The target is a periplasmic protein from Campylobacter.

Target sequence: MKILSLATILSFQSPNLANVYKDDEILVISPLKDALANAKFIKCEIGAMSYTLALICKNLLDDEFFDDLDEGYLSGESNIGEEEIPEICEFIENTKVCVVSDEIFSTNGSQTKQMLNLLSMKFGFDIVDLSGEKISLNGELNELSELESFDGGVVFTHPKFDEFRGGMYFAMAAKIKDGAKVSLKTSQKELEATFSLDKNMQGTVAFLGNSDLKYGFEVVNLKG

Starting binder sequence: SEDDFDSEDFRYFLSKFGLGARFFDDEDEEFTIRAFIEDLLEEFEPEELEENFEIMLEQAEDPVFARVIRALLEVLRRLSQ

All structures and binding effects described here are predicted by computation, not measured.

## Mutant 1: G18M

Does G18M push the binder's affinity up or down? Far down, the prediction says. Binder G18 sits in a loop and forms a backbone-to-backbone hydrogen bond with target G152. With methionine there, the binder cannot be placed reliably on the target, so there are no new contacts to explain the loss. The starting design remains the current lead.

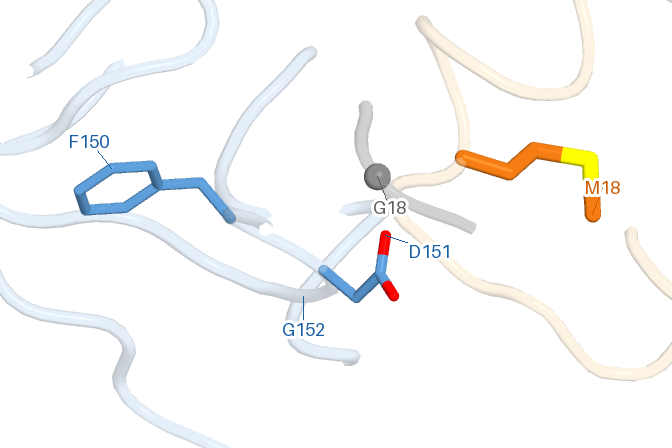
G18M laid onto the earlier pose near target F150, D151 and G152, with the old side chain gray, the new one orange and target residues blue. Only one of the repeated predictions is pictured each time, with dashes for its possible hydrogen bonds; the description keeps to bonds found in a majority of the models.

## Mutant 2: F44A

Does F44A improve recognition of the target? No, predicted recognition becomes much worse. From a binder loop, F44 rests against target M168, A171, K175, I176 and K177, whereas the alanine mutant has no dependable binding position. A lone methyl group probably cannot cover the broad patch that the ring spans. The replacement is dropped.

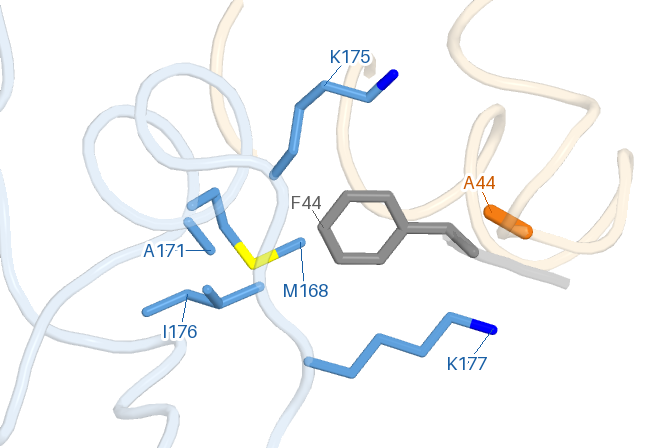
F44A with target M168, A171, K175, I176 and K177.

## Mutant 3: L40V

Could L40V weaken the interaction? Unlikely; it is predicted to stay similar. In binder helix 3, both leucine and valine touch target M172, suggesting that the shorter hydrophobic side chain suffices. Elsewhere, binder Q59 gains a hydrogen bond to target N200, and binder F44 loses contact with target K175. The current lead keeps L40.

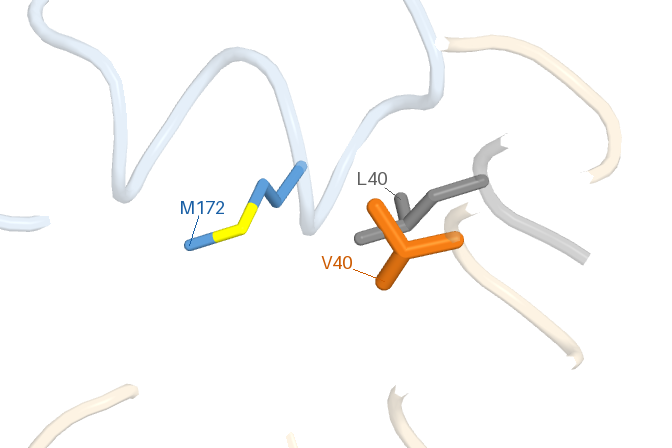
L40V beside target M172.

## Mutant 4: F17M

Which way would you expect F17M to move affinity? Up, according to the prediction. In binder helix 1, F17 contacts target Y169, M172 and T204. Methionine keeps Y169 and M172 and trades T204 for target A173. Its flexible, nonpolar chain may follow the surface of this target helix better than a rigid ring does. This mutant becomes the current lead.

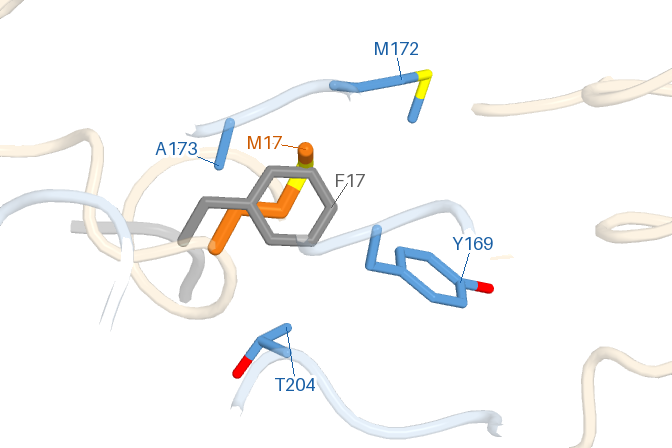
F17M with target Y169, M172, A173 and T204.

## Mutant 5: G18N

Does G18N help the binder recognize its target? No; modelled recognition is essentially unaffected. Asparagine preserves the loop's backbone bond to target G152, touches target V154 and hydrogen-bonds to target T204. Meanwhile, binder M17 shifts from target A173 to T204. A side chain can apparently fit here, but its extra contacts bring no net gain, and G18 stays.

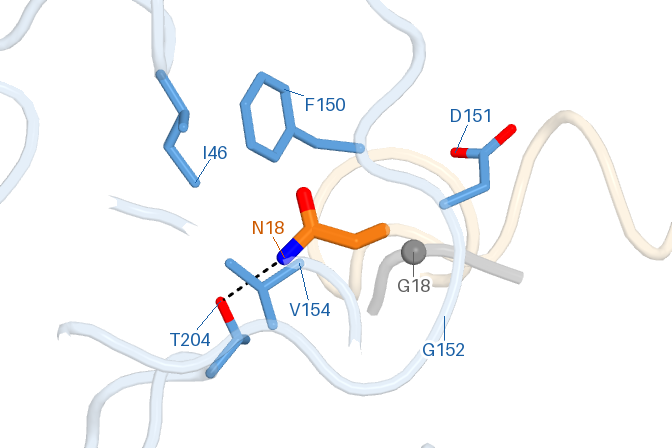
G18N among target residues including G152, V154 and T204.

## Mutant 6: G18R

Might G18R loosen the complex? Probably not; computed binding is about the same. Arginine also keeps the backbone bond to target G152, adding a salt bridge to target E45, packing against target I46 and a hydrogen bond to the backbone of target F150. Lost packing, of binder M17 with target A173 and binder D39 with target K175, may offset these additions. The current lead is unchanged.

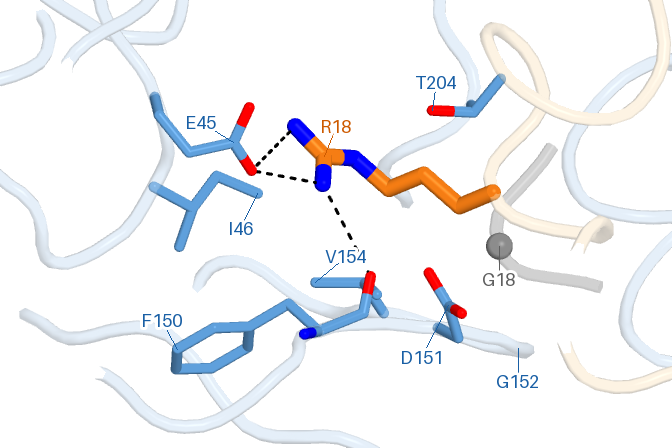
G18R among target residues including E45, I46, F150 and G152.

## Mutant 7: D39W

Does affinity rise or fall with D39W? It is predicted to rise. In binder helix 3, D39 forms a salt bridge with target K175. Tryptophan gives up that charge pair but retains the packing and a hydrogen bond from its own backbone to the same lysine. Lysine has a long hydrocarbon stem, and covering it with a broad ring may be worth more than the salt bridge. D39W joins F17M in the current lead.

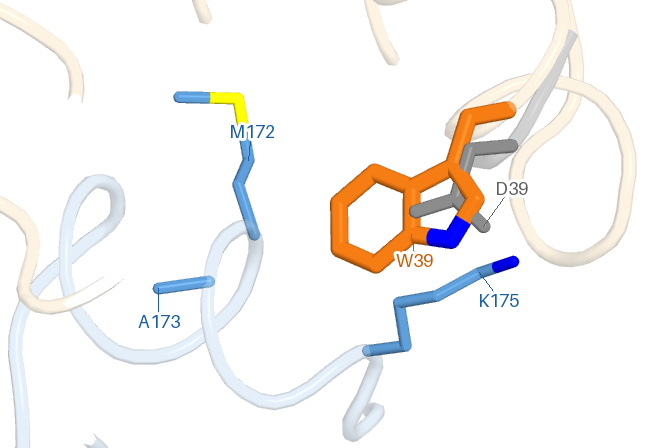
D39W with target M172, A173 and K175.

## Mutant 8: L19Q+F44M+F53Y

Does L19Q+F44M+F53Y confer better recognition? No, recognition worsens in the prediction. In binder helix 2, L19 lies against target A173, while the polar Q19 only grazes that area. Binder M44 keeps target M172 but loses the ring's contacts with target K175, I176 and K177. In binder helix 4, Y53 meets target M172 as F53 does.

The backbone bond to target G152 also passes from binder G18 to K16, and binder F13 leaves target Y169. Reduced nonpolar packing is a plausible cause, though no single replacement can be blamed. None is kept.

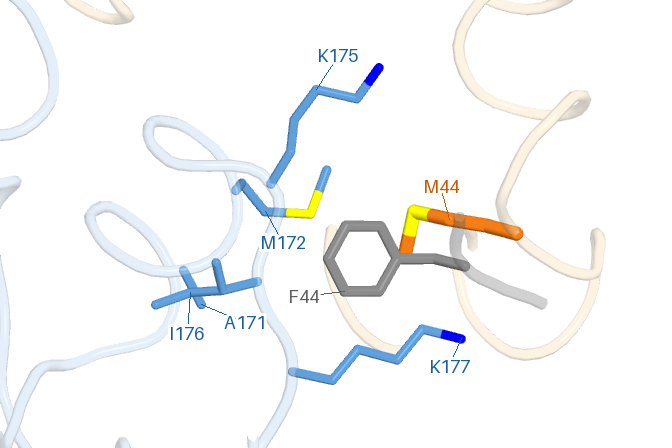
F44M with target A171, M172, K175, I176 and K177.

## Mutant 9: I55M

Could I55M cost the binder some of its grip? Unlikely; binding is expected to hold steady. In binder helix 4, I55 touches target M168. The longer methionine keeps that contact and also reaches target K199, with no evident benefit. Either hydrophobic side chain seems adequate, and the current lead retains I55.

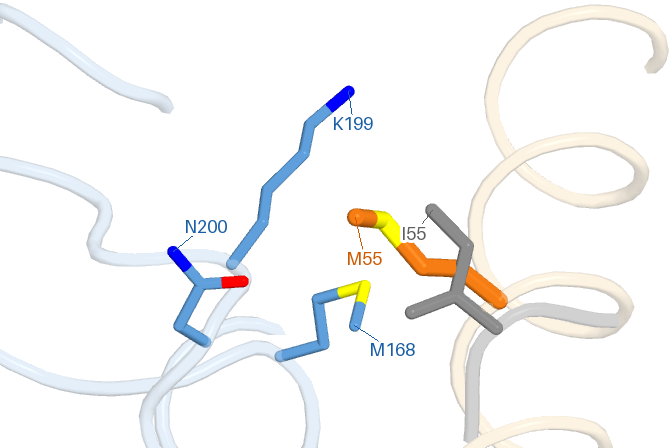
I55M with target M168, K199 and N200.

## Mutant 10: E48D+Q59F+I69T

In which direction does E48D+Q59F+I69T send affinity? Sharply down, as modelled. In binder helix 4, the shorter acid at position 48 switches its salt bridge from target K177 to K199. Binder Q59 hydrogen-bonds to the backbone of target K199 and touches target Q202; phenylalanine, whose side chain cannot make that bond, merely brushes target K33. In binder helix 5, I69T removes a contact with target Y169.

The whole binder sits differently, so these changes may be consequences of the move as well as causes. All three replacements are discarded.

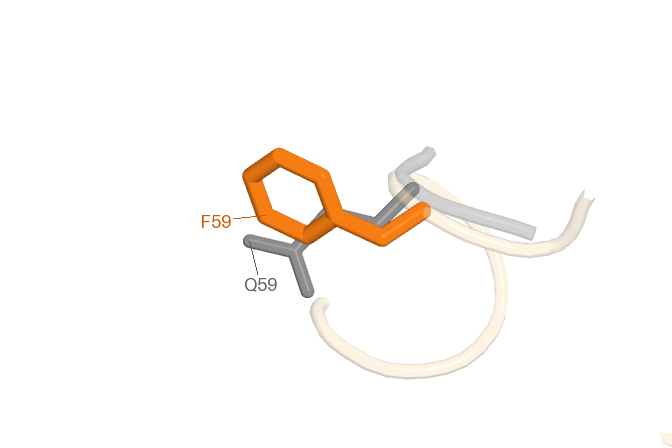
Q59F, with the old binder laid onto the new pose and no target residue near enough to draw.

## Mutant 11: E43V

Is the target better recognized with E43V? No; predicted recognition hardly changes. In binder helix 3, glutamate and valine both lie against target K175 and K177. Despite those positive neighbors, the position seems to depend little on its negative charge. The current lead keeps E43.

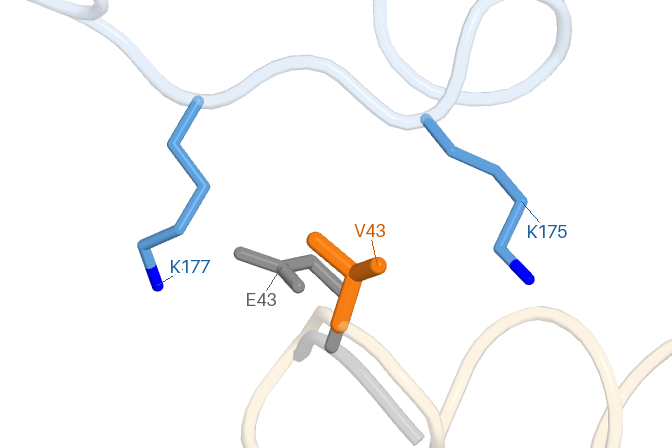
E43V beside target K175 and K177.

## Mutant 12: E8G+R22V+N52Y

Could E8G+R22V+N52Y weaken the interaction? Unlikely; it is predicted to strengthen it. Binder positions 8 and 22, in helices 1 and 2, make no lasting target contact before or after. In binder helix 4, N52 touches only target M168, whereas tyrosine extends to target M172 and L197 as well. Binder L49 also gains contact with target M172.

An aromatic ring over this hydrophobic patch is an appealing explanation, but its effect cannot be separated from those of the other replacements. All three enter the current lead.

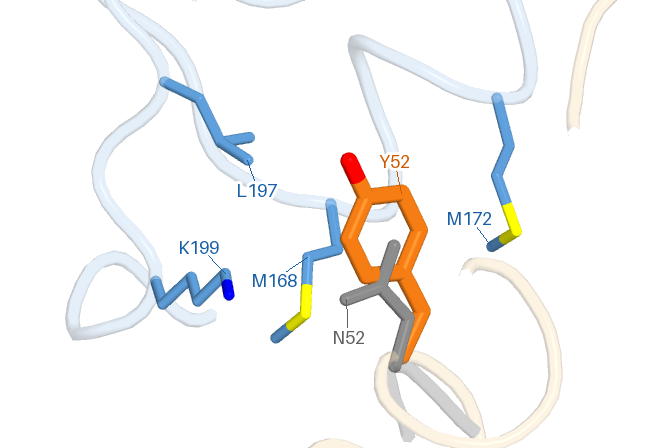
N52Y with target M168, M172, L197 and K199.

## Mutant 13: L49I+E51Q+M56L

Would you expect higher or lower affinity from L49I+E51Q+M56L? The computed affinity is lower. All three positions lie in binder helix 4. L49I loses the contact with target M172, and E51Q turns a salt bridge with target K199 into a hydrogen bond. M56L keeps target M168 and Y169 but no longer reaches M172. These conservative changes may together leave that methionine less well covered and the lysine less firmly held. The current lead stands.

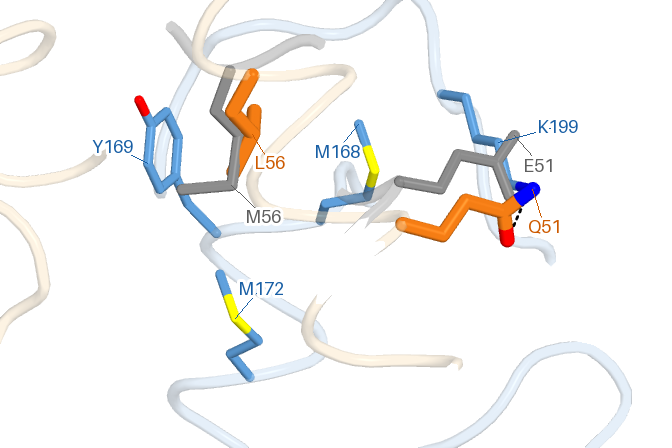
M56L and E51Q with target M168, Y169, M172 and K199.

## Mutant 14: W39D+Q59R+A66R

Does W39D+Q59R+A66R sharpen recognition? No, modelled recognition declines. Binder D39 regains its salt bridge with target K175, but the tryptophan's packing and backbone hydrogen bond are gone. Binder R59 preserves the glutamine's contacts with target K199 and Q202, and position 66 in binder helix 5 has no stable contact either way. Binder K16 also loses its backbone bond to target T204.

Removing the ring is a likely contributor, given mutant 7, although the arginines may matter too. The set is not carried forward.

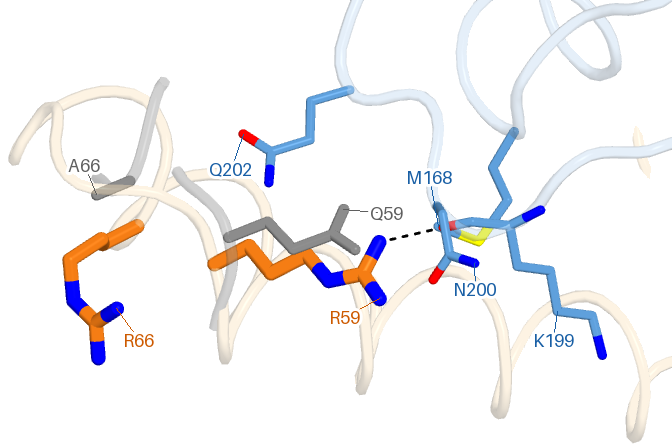
Q59R and A66R with target M168, K199, N200 and Q202.

## Mutant 15: L19F+M56Y+F65L

Might L19F+M56Y+F65L weaken binding? Yes, and the predicted loss is large. Binder F19 spreads beyond target A173 to Y169 and M172. Binder Y56 hydrogen-bonds to the backbone of target M168 and Y169 but loses M172, while F65L in binder helix 5 gives up target Y169.

Binder M17 also loses target M172 and A173, suggesting that the new rings may disturb packing that already fits well. The individual effects are unresolved, and the current lead is retained.

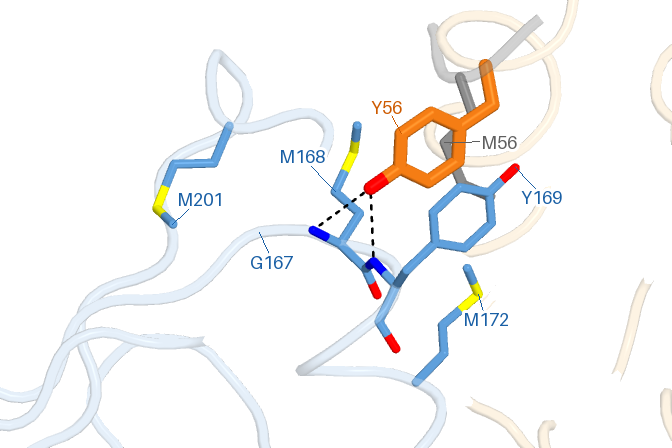
M56Y with target G167, M168, Y169, M172 and M201.

## Mutant 16: W39A

Does W39A move affinity up or down? Down, by prediction. Alanine makes only glancing contact with target K175, lacking the tryptophan's packing and backbone hydrogen bond. Binder A21, E43 and Y52 also lose contact with target D151, K177 and M172, respectively. This single replacement supports the inference that a large side chain against the lysine is useful. W39 stays.

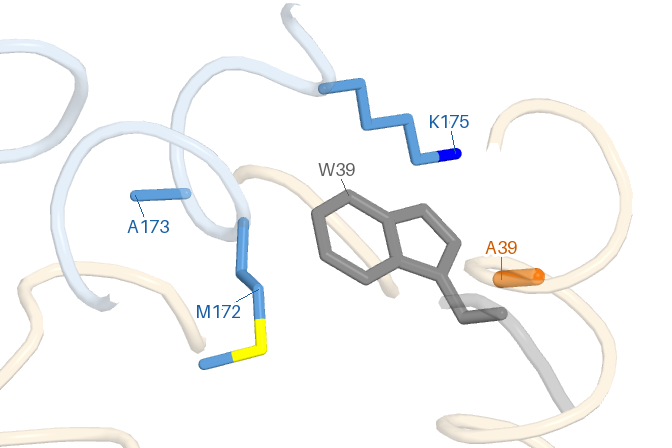
W39A with target M172, A173 and K175.

## Mutant 17: F5I

Does F5I enhance recognition of the target? No; computed recognition is much as before. Position 5 lies in a loop near the binder's N terminus, where neither side chain consistently touches the target, which probably explains the indifference. The current lead keeps F5.

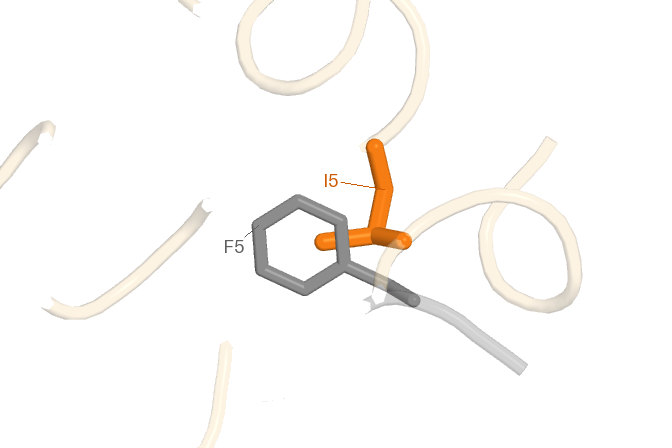
F5I, with no target residue close enough to be drawn.

## Mutant 18: E43V

Could E43V weaken the interaction now that the current lead carries E8G+R22V+N52Y? Unlikely; predicted binding again stays similar. Valine preserves the packing against target K175 and K177. Binder Y52 loses contact with target M172 at no apparent net cost, a reason not to overvalue that one contact. The replacement is not adopted.

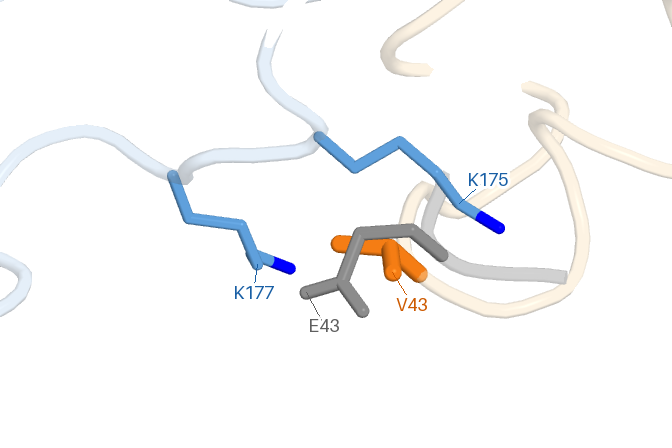
E43V with target K175 and K177.

## What the target wants from a binder

The best design overall is mutant 12, which carries E8G+F17M+R22V+D39W+N52Y and is predicted to bind far better than the starting design, with a confidently modelled interface.

Final binder sequence: SEDDFDSGDFRYFLSKMGLGAVFFDDEDEEFTIRAFIEWLLEEFEPEELEEYFEIMLEQAEDPVFARVIRALLEVLRRLSQ

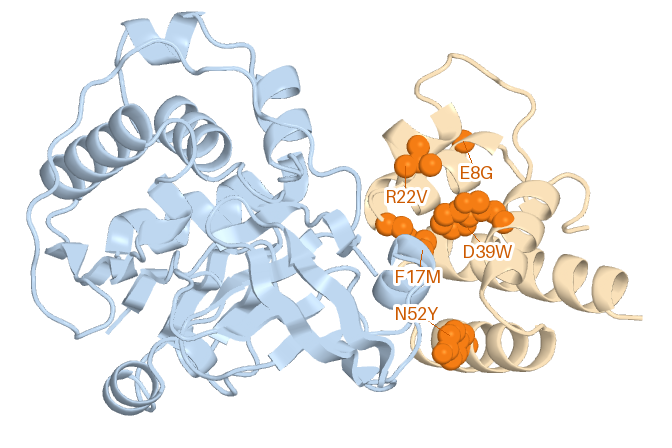
The final complex, with the target pale blue, the binder pale orange and side chains that differ from the start shown as orange spheres.

The predictions favor a close-fitting hydrophobic surface around the target helix bearing M168, Y169, M172 and A173. Binder F13, M17, L19, L40, F44, L49, Y52, F53, I55, M56 and F65 supply it. Flexible methionine is preferred to phenylalanine at binder position 17, and phenylalanine is strongly preferred to alanine at 44. Tyrosine at 52 is favored as part of a group of replacements, while 40 and 55 each accept another nonpolar side chain.

Against target K175, the predictions favor a broad ring at binder position 39 over aspartate or alanine, whereas position 43 does not need its charge. Around this core, binder E42, E48 and E51 pair with target K175, K177 and K199, respectively, and binder G18 and Q59 hydrogen-bond to the target backbone. Extra polar contacts from binder position 18 bring no predicted gain.

The clearest things to avoid in the binder are alanine at 39 or 44 and methionine at 18, although asparagine and arginine are tolerated at 18 alongside M17. The predictions also disfavor the combinations that strip contacts from binder F44, M56, Q59 or F65, even when new contacts appear elsewhere.